The target is a YbaB/EbfC DNA-binding family protein from Tsukamurella.

Target sequence: MSAEMDRIEARVVHQLGVMRTASEDLDEVRVTVSSPDGSVRVELDGVCALVGLTLTPAALRLDGAVLGRRIVDTCAVAAREVAARRGAVMERFHTDFAEPGSESPVRASNF

Starting binder sequence: SEEEKRVLKEVKKFEKRVKKLRKRLKEARKNPKVSKKRVKGYEKSLDEVNQMLNAIKKNPSFDKGFEAAIDATLNALEIFVKKKEQ

Computed backbone of the complex, before any changes:
């Protein structure tokens, strides 16, 4: 009885810790990508919201259609990176959540 | 979006379960056989679940894996409280 209650309590503490770590890791996802020529830089947060856009003077001299396509292409690259980082966090989360024990945080599994 | 609506609906269900668990823990605290230190620890665990639920409401891009994990954690706490009531 008492040992069973201790195991349940330990399981809850472990599960909450793993969820907390994953939530914090997801909240910290930020991706910054520059276009190949460096004229456009975008920053996306962990839900792919555009939180930064930097245009060089060279970018401002581009034809509007060219600049627009470059921004969209740069955002697409950044969005793929956001998805990859979220996927890595969730893969680690599923592994950690299923394991008994709350020992070392294995954040080295970056993908 | 429809997914955001679904997530917020699930969060509300979880919030109701947390509220019920808080009430049951408060009643369990009146039982002299129940460790007050354990009850306090579980109340802190429920506070942490609430913090997670609030974060999800701010960014309702919520993985179904998190829903299952929160459900499993609340199930464990619900089982514990039921055993203490017996």
């Amino acid at each position: 009885m008492s040992a069973e209650m201790d195991r349940i309590e330990a399981r809850v503490v472990h599960q909450l810790g793993v969820m907390r770590t994953a939530s914090e890791d997801l909240d910290e996802v930020r991706v910054t990508v520059s276009s190949p020529d460096g004229s456009v830089r975008v920053e996306l947060d962990g839900v792919c919201a555009l939180v930064g856009l930097t245009l060089t003077p060279a970018a401002l001299r581009l034809d509007g259609a060219v600049l627009g396509r470059r921004i969209v292409d740069t955002c697409a690259v950044a969005a793929r990176e956001v998805a990859a980082r979220r996927g890595a966090v969730m893969e680690r989360f599923h592994t950690d959540f299923a394991e008994p024990g709350s020992e070392s945080p294995v954040r080295a599994s970056n993908f | 979006s429809e997914e955001e609506k679904r997530v917020l609906k699930e969060v509300k269900k979880f919030e109701k379960r947390v509220k019920k668990l808080r009430k049951r823990l408060k009643e369990a605290r009146k039982n002299p056989k129940v460790s007050k230190k354990r009850v306090k620890g579980y109340e802190k665990s429920l506070d942490e679940v609430n913090q997670m639920l609030n974060a999800i409401k701010k960014n309702p891009s919520f993985d179904k894996g998190f829903e299952a994990a929160i459900d499993a954690t609340l199930n464990a706490l619900e089982i514990f409280v039921k055993k203490k009531e017996q």

Every structure and outcome here is a computed prediction, not a laboratory measurement.

## Trial 1: position 49

The change modeled is V to E at position 49, and it appears to impair binding severely. In the starting design, which remains the current lead, V49 on helix 2 just grazes target L16. The variant cannot be placed reliably, perhaps because a charged carboxylate fits poorly beside a leucine.

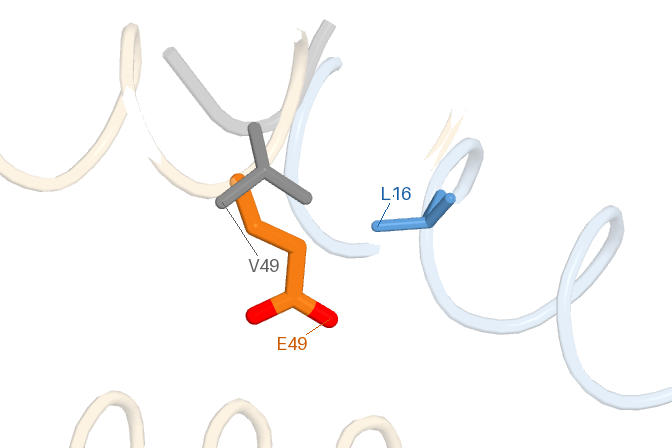
V to E at position 49, with the old side chain gray, the new one orange and target L16 blue. In every panel, a dashed line is a polar contact in that particular model; the text follows the consensus of the predictions, so the two can differ.

## Trial 2: position 66

F to L at position 66 yields a binder predicted to grip less firmly than the current lead. On binder helix 3, F66 nestles among target A22, S23, L26, M90 and F93. Leucine is hydrophobic but smaller and probably underfills this pocket, though its modeled placement is uncertain.

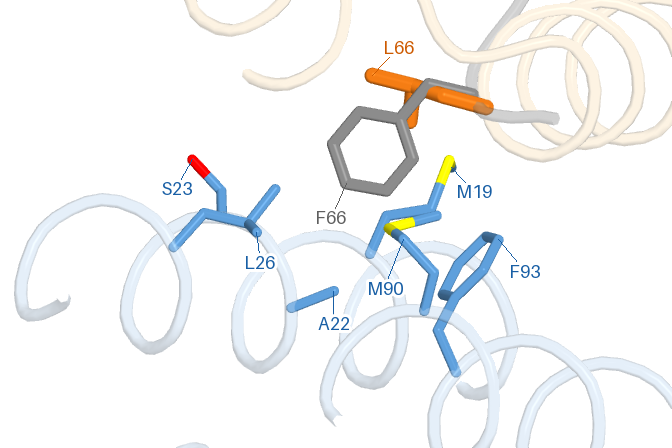
F to L at position 66, with target M19, A22, S23, L26, M90 and F93.

## Trial 3: position 69

Computationally, the binder carrying A to L at position 69 binds far less favorably than the current lead. Binder A69, on helix 3, rests against target M19, F93 and F97. No dependable complex emerges with leucine, suggesting too little room for a larger side chain.

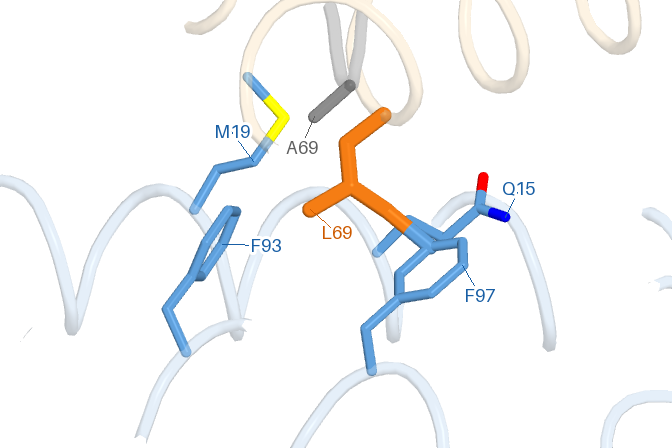
A to L at position 69, with target Q15, M19, F93 and F97.

## Trial 4: position 51

Modeled next is Q to D at position 51, which appears to leave binding about the same. Neither residue makes lasting contact with the target from this helix 2 position, which may explain the tolerance. The current lead keeps Q51.

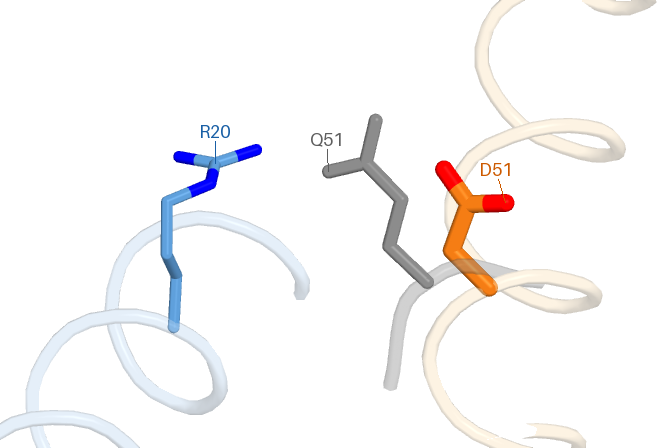
Q to D at position 51, with target R20.

## Trial 5: position 83

K to Q at position 83 gives a binder expected to hold less firmly than the current lead. On binder helix 3, K83 lies against target E4 and M5 and forms a salt bridge with that glutamate. The variant's geometry is uncertain, but losing the charge pair is a plausible cost.

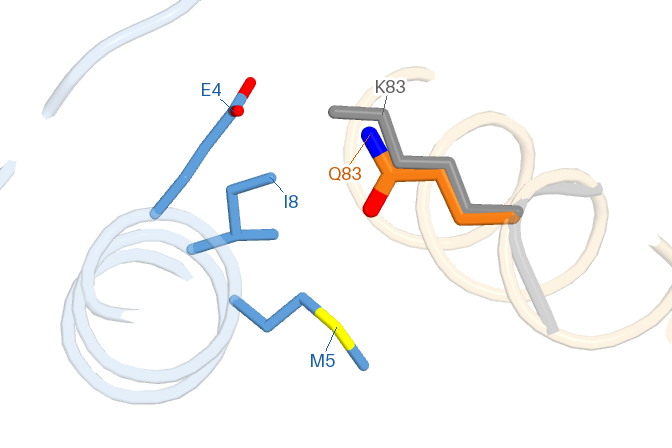
K to Q at position 83, with target E4, M5 and I8.

## Trial 6: position 38

In the calculation, the binder with R to N at position 38 binds less favorably than the current lead. Binder R38, on helix 2, forms salt bridges with target D6 and E9. Short, neutral asparagine presumably cannot replace them, although the model leaves its contacts unresolved.

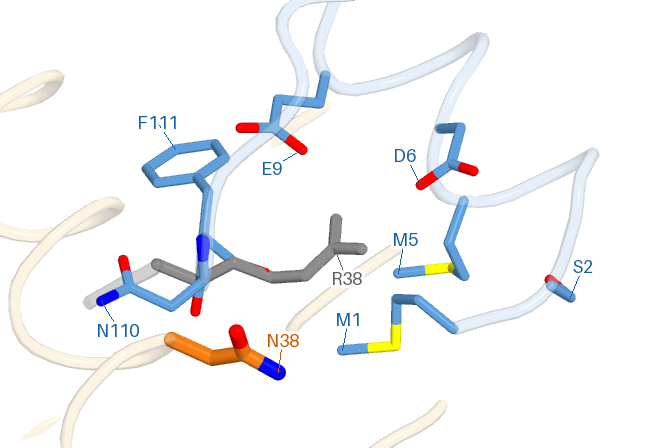
R to N at position 38, with target residues including M5, D6 and E9.

## Trial 7: position 76

Here the model tests A to G at position 76, and it appears to enhance binding. Binder A76, on helix 3, brushes target I8, R11 and V12, while glycine brushes only I8 and V12. Removing the methyl group might ease a close approach, but these faint contacts do not explain the gain. The G76 variant becomes the current lead.

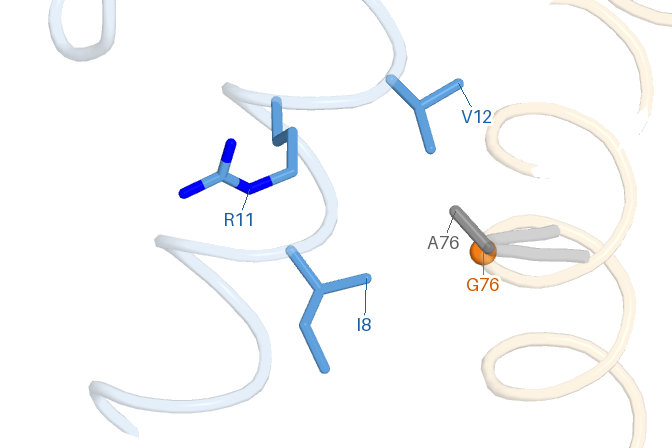
A to G at position 76, with target I8, R11 and V12.

## Trial 8: positions 37 and 69

K to Y at position 37 with A to V at position 69 yields a binder predicted to grip far less firmly than the current lead. Binder K37, on helix 2, only skims target N110, whereas A69 sits against target M19, F93 and F97. The variant has no trustworthy placement. Crowding by valine would fit trial 3, but neither change is tested alone.

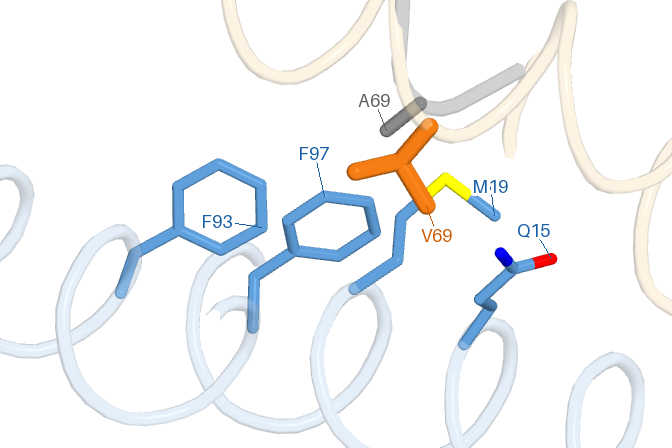
A to V at position 69, with target Q15, M19, F93 and F97.

## Trial 9: position 48

By computation, the binder carrying E to Y at position 48 binds much less favorably than the current lead. Binder E48, on helix 2, forms a salt bridge with target R20. Tyrosine removes the charge and adds a bulky ring with a hydroxyl. Without a reliable model of the new complex, the cause stays open.

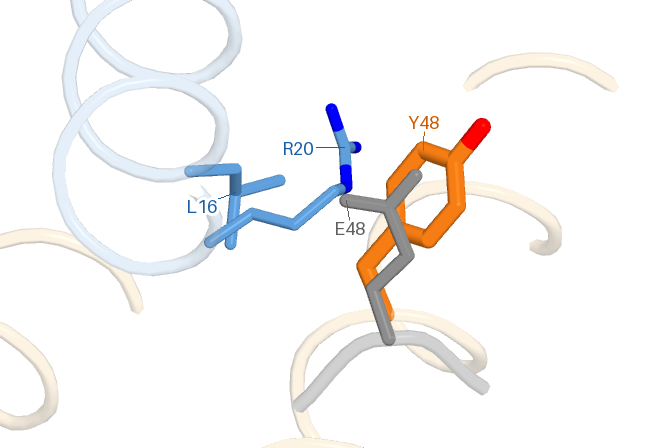
E to Y at position 48, with target L16 and R20.

## Trial 10: position 72

The modeled change is A to Y at position 72, and it appears to impair binding. From binder helix 3, both residues lean on target F97. The ring finds no additional partner and may be awkward to accommodate, but the contacts give no clear reason for the loss.

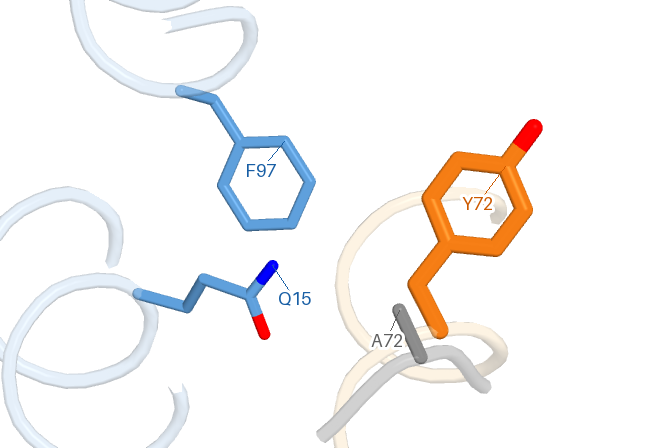
A to Y at position 72, with target Q15 and F97.

## Trial 11: positions 59 and 69

N to T at position 59 with A to L at position 69 gives a far weaker predicted grip than the current lead's. Binder N59, in a loop, touches target V47, and A69 meets target M19, F93 and F97. The new contacts cannot be assigned. Leucine alone is very damaging in trial 3, so it is the likely cause, while threonine's effect is unknown.

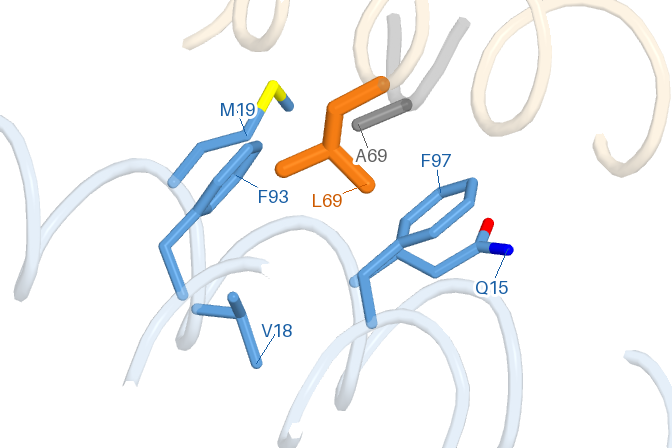
A to L at position 69, with target Q15, V18, M19, F93 and F97.

## Trial 12: position 48

Computationally, the binder with E to F at position 48 binds comparably to the current lead. The salt bridge to target R20 gives way to a ring lying against target L16, M19 and R20. Binder M52 loses those same partners, while binder F80 gains target M1, so the exchanges may roughly cancel.

The salt bridge therefore looks replaceable. Tyrosine's trouble in trial 9 may instead come from its hydroxyl, which is costly to bury without a partner. The current lead keeps E48.

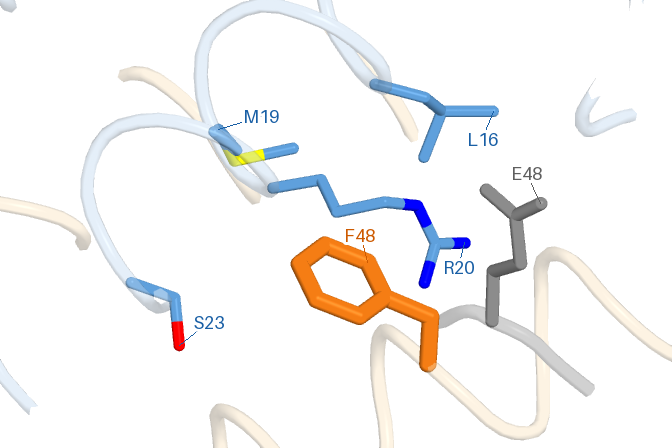
E to F at position 48, with target L16, M19, R20 and S23.

## Trial 13: positions 62 and 63

Modeled together are F to R at position 62 and D to Y at position 63, and they appear to enhance binding greatly. In the current lead, neither loop residue engages the target consistently. Now binder R62 forms a salt bridge with target D45 and a backbone hydrogen bond with target R86. Binder Y63 rests against target S23 and D27, hydrogen bonding to the latter. Elsewhere, binder E48 gains contact with target L16, and binder I79 with target I8.

Adding a positive charge and removing a negative one probably suits this acidic patch, though the two contributions cannot be separated. Both changes join G76 in the current lead.

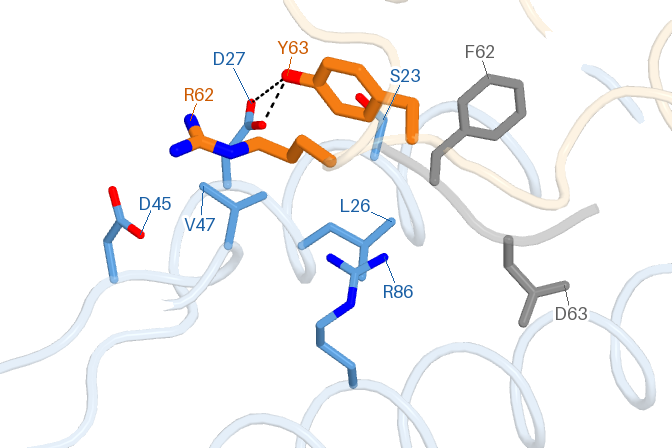
F to R at position 62 and D to Y at position 63, the old binder overlaid on the new pose, with target S23, L26, D27, D45, V47 and R86.

## Trial 14: position 80

F to Y at position 80 yields a binder predicted to grip about as firmly as the current lead. Either ring contacts target M5 from helix 3, so the hydroxyl seems to add little. Binder F66 loses target M19 and binder I79 loses target I8, without evident cost. The current lead keeps F80.

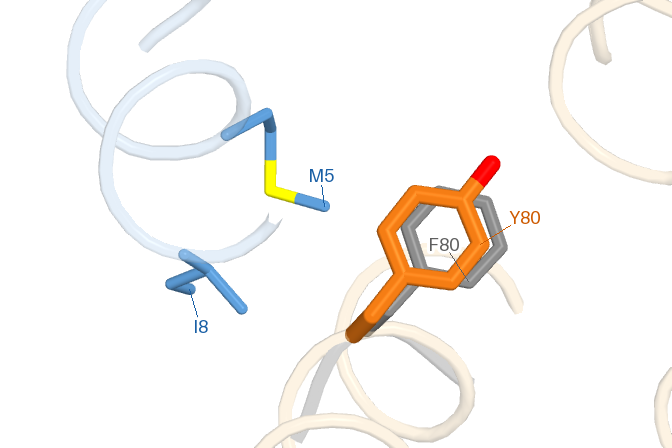
F to Y at position 80, with target M5 and I8.

## Trial 15: position 66

In the calculation, the binder carrying F to N at position 66 binds far less favorably than the current lead. Binder F66 is surrounded by target M19, A22, S23, L26, M90 and F93, whereas the variant finds no convincing fit. Like leucine, asparagine gives up bulk, and it is also polar, a likely further handicap in this mostly hydrophobic pocket.

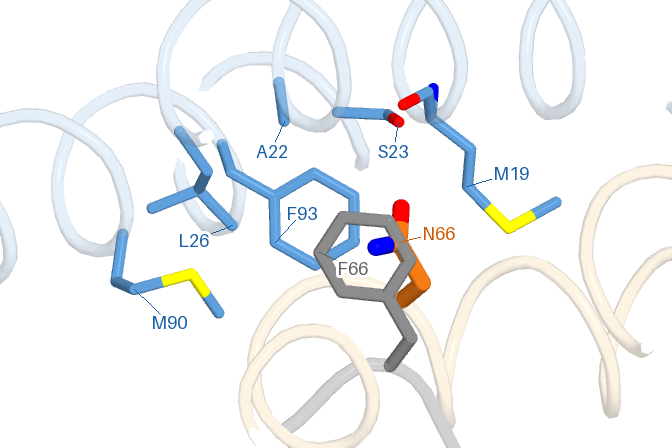
F to N at position 66, the variant overlaid on the earlier design's pose, with target M19, A22, S23, L26, M90 and F93.

## Trial 16: position 84

The change modeled is K to F at position 84, and it appears to enhance binding. Near the end of binder helix 3, K84 scarcely reaches target M5, whereas phenylalanine settles against it. Binder F80 also gains target I8, while binder Y42 loses target E9. Better nonpolar cover of the methionine plausibly explains the gain, and F84 is carried forward.

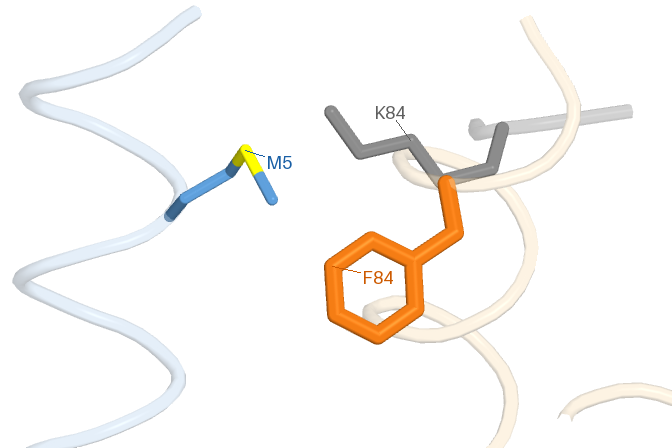
K to F at position 84, with target M5.

## What the predictions favor

The best design overall combines F to R at position 62, D to Y at position 63, A to G at position 76 and K to F at position 84. It is predicted to bind far better than the start, with a confidently modeled interface.

Final binder sequence: SEEEKRVLKEVKKFEKRVKKLRKRLKEARKNPKVSKKRVKGYEKSLDEVNQMLNAIKKNPSRYKGFEAAIDATLNGLEIFVKKFEQ

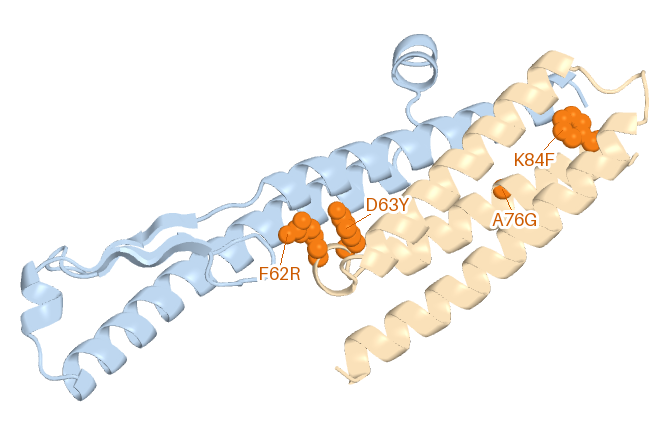
The final complex, with the target pale blue, the binder pale orange and side chains that differ from the start as orange spheres.

The predictions favor a binder whose helix 3 matches side chain size to the space available. Binder F66 fills a hydrophobic pocket, while small residues suit positions 69 and 72, beside target F97, and glycine suits position 76. Aromatic rings at binder positions 80 and 84 cover target M5. Binder M52, T73 and L77 also line the interface, though no trial varies them.

Around this core, the predictions favor complementary polar groups: binder R38 for target D6 and E9, binder K83 for target E4, and the binder pair R62 and Y63 for target D27 and D45. Binder position 48 accepts glutamate or phenylalanine.

In the binder, they disfavor a smaller or polar residue at position 66, added bulk at 69 or 72, glutamate at 49, tyrosine at 48, and loss of the positive charge at 38 or 83.